Student: Which surface of the target does this binder cover? The target is keto-hydroxyglutarate-aldolase/keto-deoxy-phosphogluconate aldolase, with this sequence: MKWNTNMPLIGILRGITPAEVHDHVAALLDAGFDAVEIPLNSPQWEVSIAQTVAEFGHRALIGAGTVLKPEQLDALHSMGSKLVVTPNTQPAVIRRAVELGMTVCAGCATASEAFTALDAGAQALKIFPSVSFGPDYIKALKAVLPPEVPVFAVGGITPENLSIYLAAGCAGAGLGGDLYRAGQSVSQTAQQAAAFIKAFKDATK

The starting design is an 82-residue minibinder: RKVSAFELADMLEEVLKERKPNLTEREMERFHWQLFRLIFRVMRRMEREEPDMPREELRERLKEEMVKLIEENYEEFKREQQ

Here is the predicted structure of the unmutated complex.
């Protein structure tokens, strides 16, 4: 079981509302993103996620971030959500999401958390907060991880530093406030999305 | 646009409670979100194909589609709850 997107950049739309979500997701996908998560601490996230899956689920891996409880997964499954991103390492949440057929990017910071997440069935790992740990830490961590497991750098990633984390061996990144902030215009989202896509393409030539 | 996703979800909850009042709270939530995916696509199609439809006409046609979707999907949904 593997992570299956063409662009390994996860757009994180923390704080987005149902009224805003269509245009911002469209801007991300038009720029080249094909993975999007809406954190569950966003307003009316049920409506935003259900709407996004209904409209864009055939074009992208759509789902939820900040998933903290197994029971949240039942609602997400009913909505057709296919992506779960966690802030931490909870085997019960990871196993349940995998049982429901979702792709899991599990939050971790240490080797023990990483192996715990993999043992529970996570298909990808999120190292958070990546910039605080730095690229040398991630490189060292990857040395003991199975080489086929994609690692996403999350926390502090910008178009300017993305290449450093890719060079450290990350498959991609989870992109938060440097991509989208609550209340941001759609044109600003489109501009930042283009910058990240360009940075990724430049770094992987 | 003429009907927000929030309004659509609220309308669906209303119709579902009328048509299947004996569902448990958990069943109601699950069925509601499964049906929302379907009715949202119907609404977007109607907006694309008939952009000048008045809001009240759109609401009435959406309610008709909701009833149809509820009845078409109910038996499969109940089987899945086993």
């Amino acid at each position: 079981m593997k992570w299956n997107t063409n662009m390994p950049l996860i757009g994180i739309l923390r704080g987005i509302t149902p009224a805003e979500v269509h245009d911002h997701v469209a801007a991300l996908l038009d720029a080249g993103f094909d993975a999007v998560e809406i954190p569950l601490n966003s307003p009316q996230w049920e409506v935003s996620i259900a709407q996004t899956v209904a409209e864009f689920g055939h074009r992208a891996l759509i789902g939820a971030g900040t998933v903290l409880k197994p029971e949240q997964l039942d609602a997400l499954h009913s909505m057709g959500s296919k992506l779960v991103v966690t802030p931490n390492t909870q085997p019960a949440v990871i196993r349940r999401a995998v049982e429901l057929g979702m792709t899991v990017c599990a939050g971790c910071a240490t080797a023990s958390e990483a192996f715990t997440a993999l043992d529970a069935g996570a298909q990808a790992l999120k190292i958070f907060p990546s910039v605080s740990f730095g690229p040398d830490y991630i490189k060292a961590l990857k040395a003991v991880l199975p080489p086929e497991v994609p690692v996403f750098a999350v926390g502090g990633i910008t178009p300017e530093n993305l290449s450093i984390y890719l060079a450290a061996g990350c498959a991609g990144a989870g992109l938060g406030g440097d991509l989208y902030r609550a209340g941001q215009s759609v044109s600003q989202t489109a501009q930042q999305a283009a910058a990240f896509i360009k940075a990724f393409k430049d770094a992987t030539k | 646009r003429k009907v927000s996703a929030f309004e659509l979800a609220d309308m669906l909850e209303e119709v579902l409670k009328e048509r299947k009042p004996n569902l448990t709270e958990r069943e109601m939530e699950r069925f509601h979100w499964q049906l929302f995916r379907l009715i949202f696509r119907v609404m977007r199609r109607m907006e694309r194909e008939e952009p000048d439809m008045p809001r009240e006409e759109l609401r009435e046609r959406l309610k008709e589609e909701m009833v149809k979707l509820i009845e078409e999907n109910y038996e499969e949904f109940k089987r899945e709850q086993q």

Tutor: It covers a mostly helical patch, around target residues Gln44 to Glu55 and Asp74 to Gly80. The binder's second helix makes most of the contacts, and its first helix adds a few. All the structures and binding effects we discuss are computed predictions, not measurements.

Student: Hypothetically, would mutating the binder's Arg44 to Leu make binding worse or better?

Tutor: Worse, by prediction. Arg44, on the second helix, forms a salt bridge with the target's Glu55. Leucine has no charge to pair with that carboxylate, and the variant has no reliable bound position. The start remains the incumbent, the best design so far, on which the next variant is built.

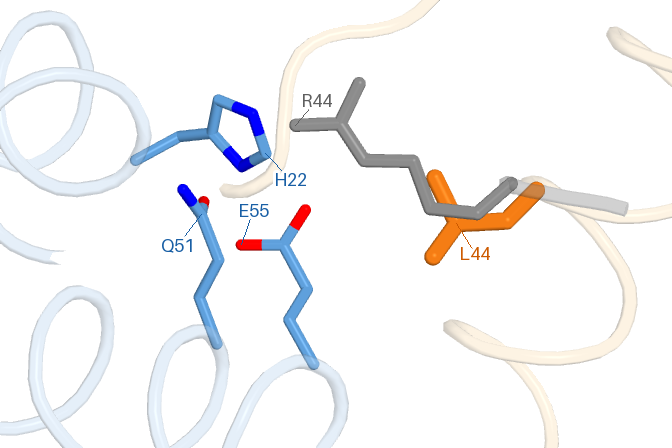
Binder Arg44 (gray) to Leu (orange), with target residues His22, Gln51 and Glu55 in blue. Throughout, dashed lines are the polar contacts of just the one model drawn; only those that persist from model to model count as bonds in the text.

Student: Does Trp33 to His reduce the binder's hold on the target?

Tutor: Yes, the predicted hold is greatly reduced. Trp33, also on the second helix, lies against the target's Glu46, Val47, Ala50, Ser78 and Met79, spanning both stretches of the patch. With histidine, the binder's placement becomes uncertain, probably because the smaller, more polar ring cannot cover that surface.

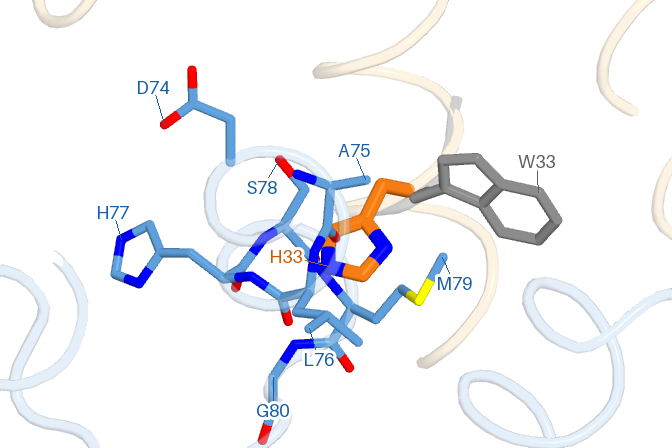
Binder Trp33 to His, overlaid on the earlier pose, with target residues Asp74 through Gly80.

Student: Judge the Arg44 to Met variant: does binding drop?

Tutor: Yes, predicted binding drops sharply, and no convincing complex emerges. Methionine is long and flexible like arginine, but cannot form the salt bridge to the target's Glu55. Together with leucine, it suggests that charge matters here.

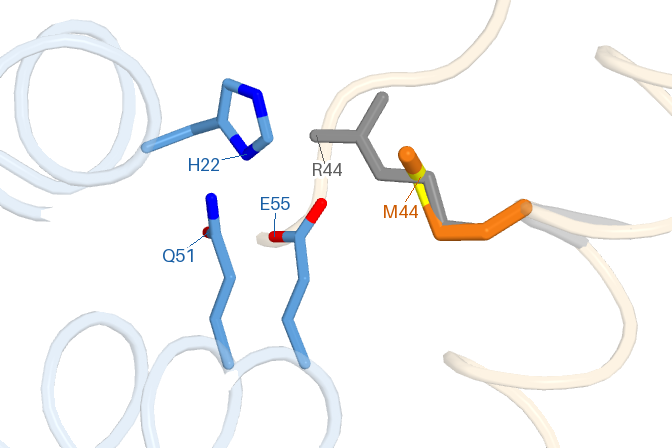
Binder Arg44 to Met, overlaid on the earlier pose, near target His22, Gln51 and Glu55.

Student: Would Arg30 to Leu strengthen the binder's grip?

Tutor: Yes, it strengthens predicted binding. This second-helix position gives up a salt bridge with the target's Asp74 and instead rests against Asp74 and Ala75. An exposed ion pair competes with water, so nonpolar packing may be worth more here. The Leu30 variant becomes the incumbent.

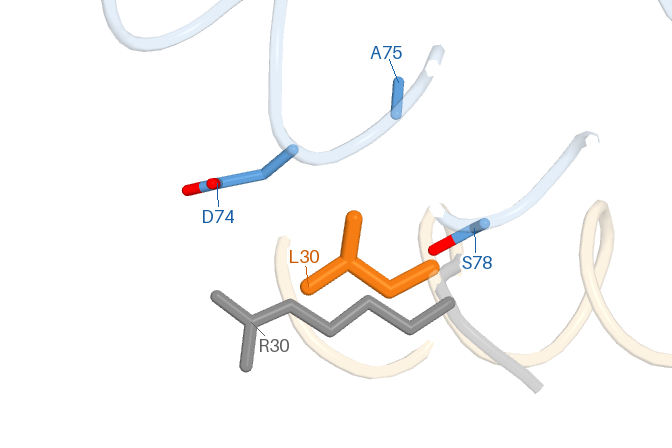
Binder Arg30 to Leu, beside target Asp74, Ala75 and Ser78.

Student: Would Trp33 to Tyr tighten or loosen the grip?

Tutor: Loosen it considerably, the predictions say. In the incumbent, Trp33 touches the target's Glu46, Val47, Ala50 and Met79, whereas the tyrosine variant finds no dependable fit. Being aromatic seems insufficient without the breadth of tryptophan's fused rings.

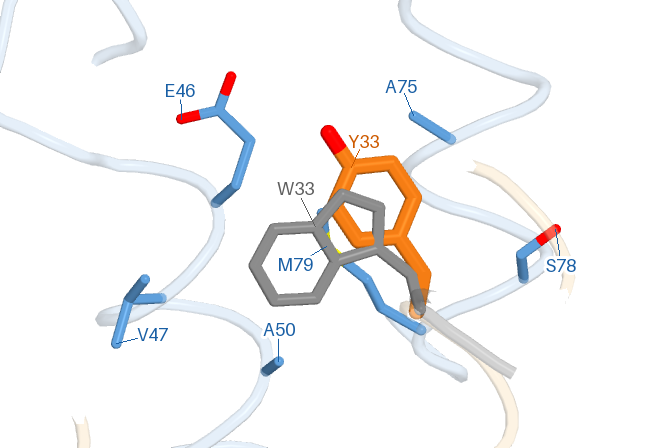
Binder Trp33 to Tyr, among target Glu46, Val47, Ala50 and Met79.

Student: Is Ile39 to Ala likely to harm binding?

Tutor: Yes, it is predicted to be very harmful. Ile39 is on the second helix but has no consistent contact with the target, so the contacts don't explain why alanine leaves the complex ill-defined. Isoleucine may support the binder's own fold.

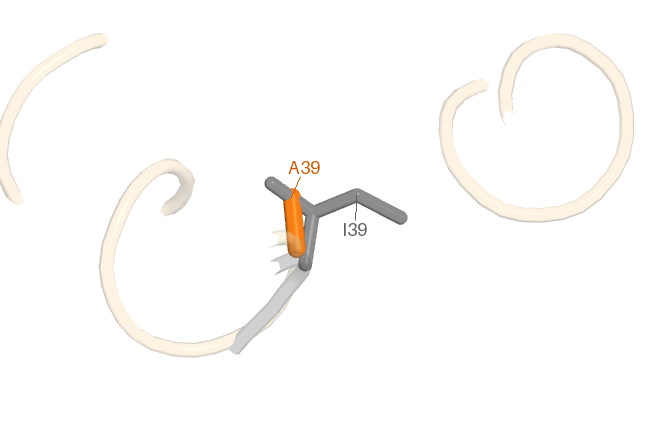
Binder Ile39 to Ala, overlaid on the earlier pose, with no target residue close enough to draw.

Student: Would Trp33 to Asn make binding worse or better?

Tutor: Far worse, as modelled, with no trustworthy bound arrangement. A small polar amide presumably cannot replace the broad ring that covers the target's Val47, Ala50 and Met79.

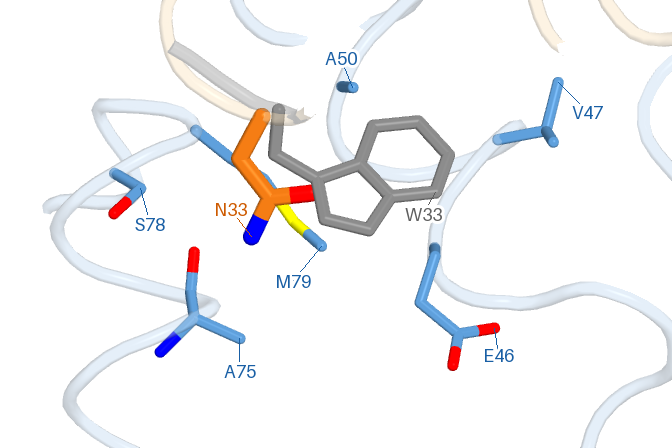
Binder Trp33 to Asn, overlaid on the earlier pose, with target Glu46, Val47, Ala50 and Met79.

Student: Does Phe40 to His reduce the hold?

Tutor: Yes, the computed hold is much reduced. Phe40, on the second helix, lies across the target's Gln51, Ala54 and Glu55. Glutamine and glutamate have polar tips, but their carbon stems can join alanine in a nonpolar surface. Histidine is probably too small and polar for it, and the binder's position becomes unclear.

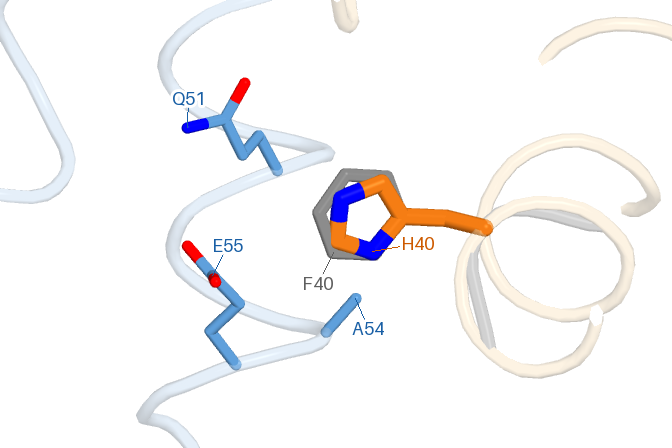
Binder Phe40 to His, overlaid on the earlier pose, beside target Gln51, Ala54 and Glu55.

Student: Judge Phe40 to Arg: does binding drop?

Tutor: Yes, it drops steeply in the prediction. Arginine could in principle pair with the target's Glu55, but no reliable complex appears. A charge apparently cannot make up for the lost ring packing.

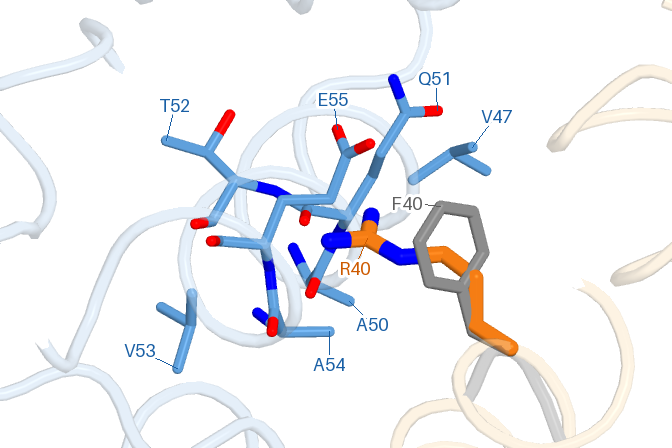
Binder Phe40 to Arg, overlaid on the earlier pose, with target Val47 and Ala50 through Glu55.

Student: Would Phe40 to Ser strengthen the grip?

Tutor: No, it severely weakens the predicted grip, and the binder has no settled placement. Serine removes the ring altogether, likely leaving the surface around the target's Ala54 uncovered.

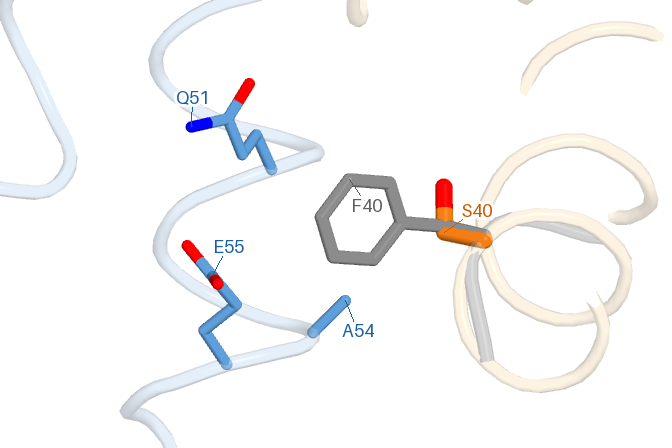
Binder Phe40 to Ser, overlaid on the earlier pose, near target Gln51, Ala54 and Glu55.

Student: Would Arg37 to Val tighten or loosen the grip?

Tutor: Tighten it greatly, by prediction. In the incumbent, Arg37 on the second helix leans on the target's Met79 and Gly80. Valine sits against Ala50, Ala54 and Met79, a nonpolar cluster that plausibly suits a compact hydrophobic group better than a long charged one. Elsewhere, binder Phe6 gains contact with target Pro18, and binder Gln34 with target Ser78. The new incumbent carries Leu30 and Val37.

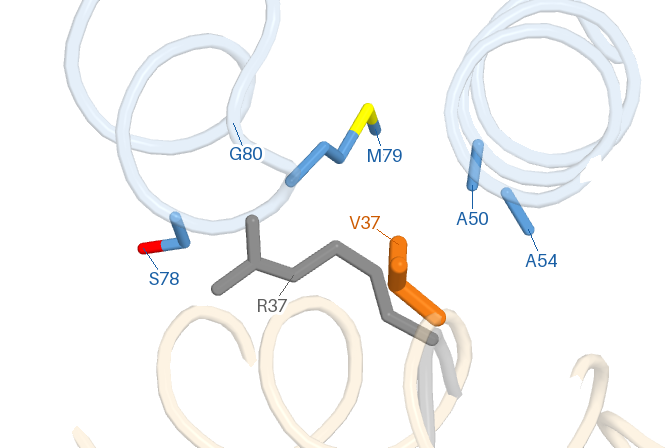
Binder Arg37 to Val, among target Ala50, Ala54, Met79 and Gly80.

Student: Is Arg41 to Trp likely to harm binding?

Tutor: Yes, the expected harm is large. Arg41, on the second helix, touches the target's Ala54 and hydrogen-bonds to its backbone. With tryptophan, the binder cannot be placed with confidence. The rigid, bulky ring probably cannot reproduce the bond that arginine's flexible chain allows.

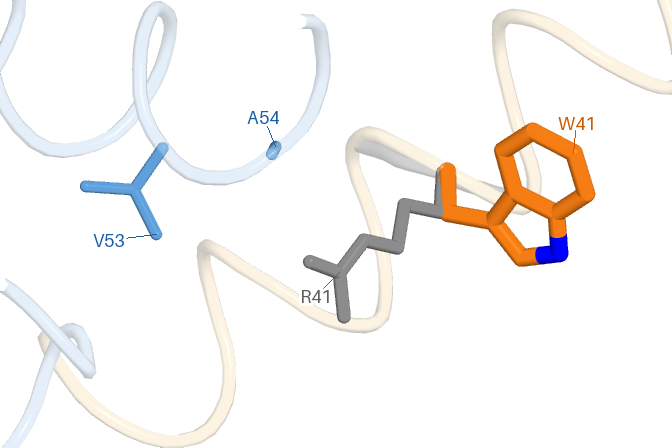
Binder Arg41 to Trp, overlaid on the earlier pose, beside target Val53 and Ala54.

Student: Hypothetically, would Gln34 to Thr make binding worse or better?

Tutor: Far worse, in the prediction. Gln34, on the second helix, rests against the target's Ser78. Threonine instead hydrogen-bonds to that serine's backbone, including through its own backbone, and binder Leu30 gains contact with the serine too. These added contacts don't explain the loss. Perhaps a short, branched side chain suits this spot in the helix poorly.

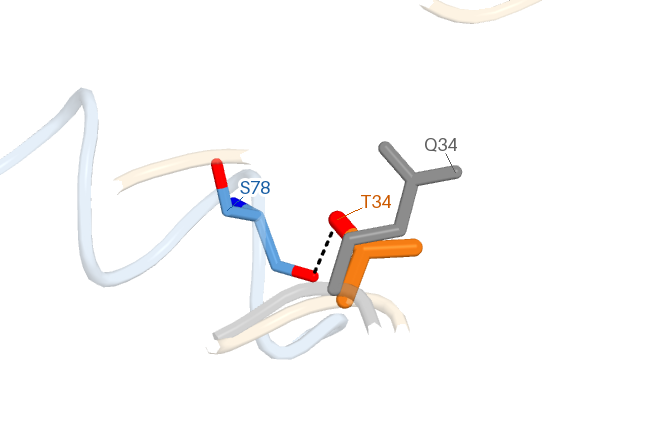
Binder Gln34 to Thr, next to target Ser78.

Student: Does Phe6 to Glu reduce the hold?

Tutor: No, the predicted hold becomes firmer. Phe6, on the first helix, touches the target's Pro18, Gln44 and Val47, while glutamate keeps only Pro18. The contacts alone don't account for the gain, though a polar side chain may be more comfortable at this edge of the interface. Glu6 joins Leu30 and Val37 in the incumbent.

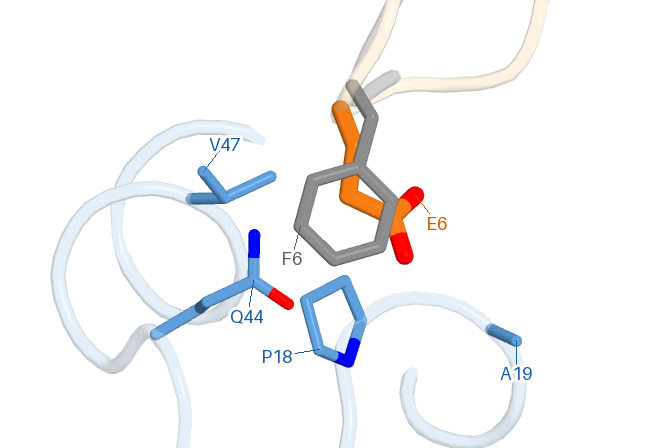
Binder Phe6 to Glu, with target Pro18, Ala19, Gln44 and Val47.

Student: Judge the Ala5 to Leu variant: does binding drop?

Tutor: Yes, computed binding drops a long way. Ala5, on the first helix, only grazes the target's Val47 and Gln51. Leucine presses against both, but binder Glu6 loses its contact with target Pro18. The extra bulk may push the first helix out of position.

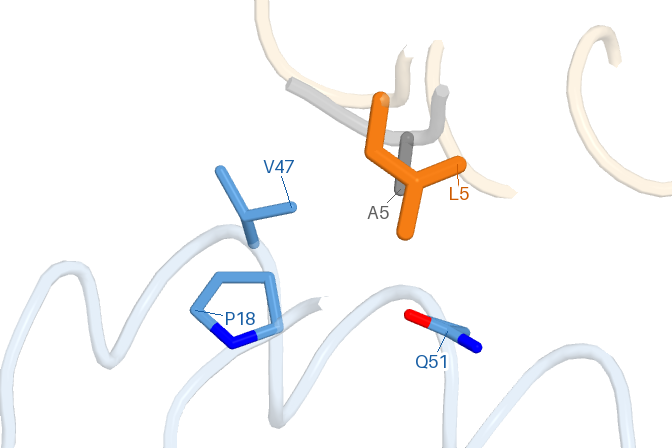
Binder Ala5 to Leu, near target Pro18, Val47 and Gln51.

Student: Would Gln34 to Arg strengthen the grip?

Tutor: No, predicted binding stays roughly where it is. Glutamine sits against the target's Ser78, while arginine merely brushes it, so close contact there seems dispensable. Unlike threonine, both are long, flexible and at home in helices, which may explain the tolerance. The incumbent keeps Gln34.

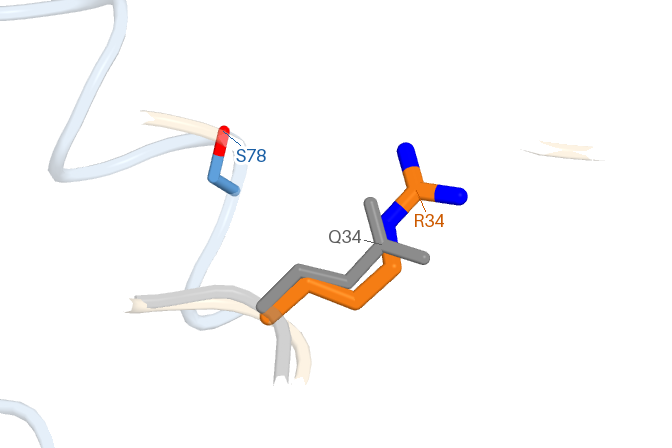
Binder Gln34 to Arg, next to target Ser78.

Student: Would Phe40 to Tyr tighten or loosen the grip?

Tutor: Likely neither, going by the prediction. Tyrosine keeps the ring against the target's Gln51 and Ala54 and adds a hydrogen bond to Gln51, but loses the packing with Glu55. Binder Ala5 also settles against target Gln51. Preserving the six-membered ring seems to be what counts, and the incumbent keeps Phe40.

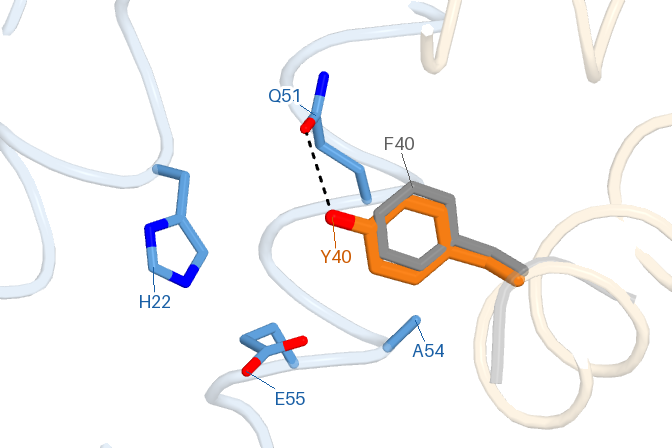
Binder Phe40 to Tyr, with target His22, Gln51, Ala54 and Glu55.

Student: Which design comes out best overall?

Tutor: The one combining Phe6 to Glu, Arg30 to Leu and Arg37 to Val. It is predicted to bind far better than the start, with a confidently modelled interface. Its sequence is: RKVSAEELADMLEEVLKERKPNLTEREMELFHWQLFVLIFRVMRRMEREEPDMPREELRERLKEEMVKLIEENYEEFKREQQ

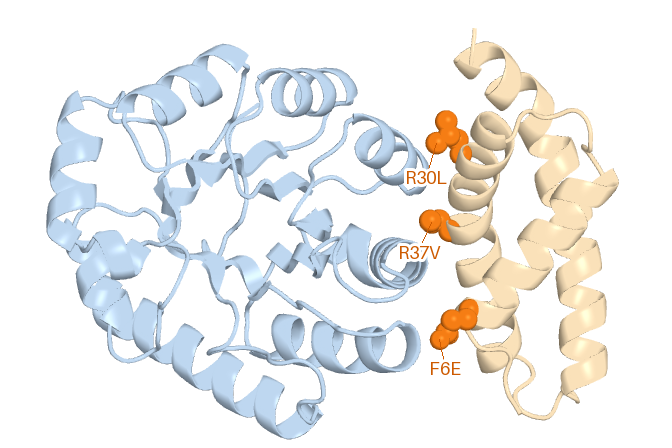
The final complex, with the target pale blue, the binder pale orange and the side chains that differ from the start as orange spheres.

Student: So what does this target want from a binder?

Tutor: The predictions favor a helix with a nonpolar face of well-matched side chains. Binder position 33 wants tryptophan, spanning the target's Val47, Ala50 and Met79. Position 40 wants phenylalanine or tyrosine over target Gln51 and Ala54. Between them, compact Val37 fits against target Ala50, Ala54 and Met79, and Leu30 extends the face to target Asp74 and Ala75.

At one end of that face, the predictions favor keeping binder Arg41 for the backbone of target Ala54, and binder Arg44 for the charge of target Glu55. Binder Arg26 pairs with target Asp74, and binder Phe36 lies on target Ala50 and Gln51, though no variant tests either.

Elsewhere on the binder, they favor a small residue at 5, glutamate over phenylalanine at 6, glutamine or arginine over threonine at 34, and isoleucine over alanine at 39. They warn against shrinking the aromatic anchors, making Arg41 or Arg44 nonpolar, and assuming that added contacts mean a better design.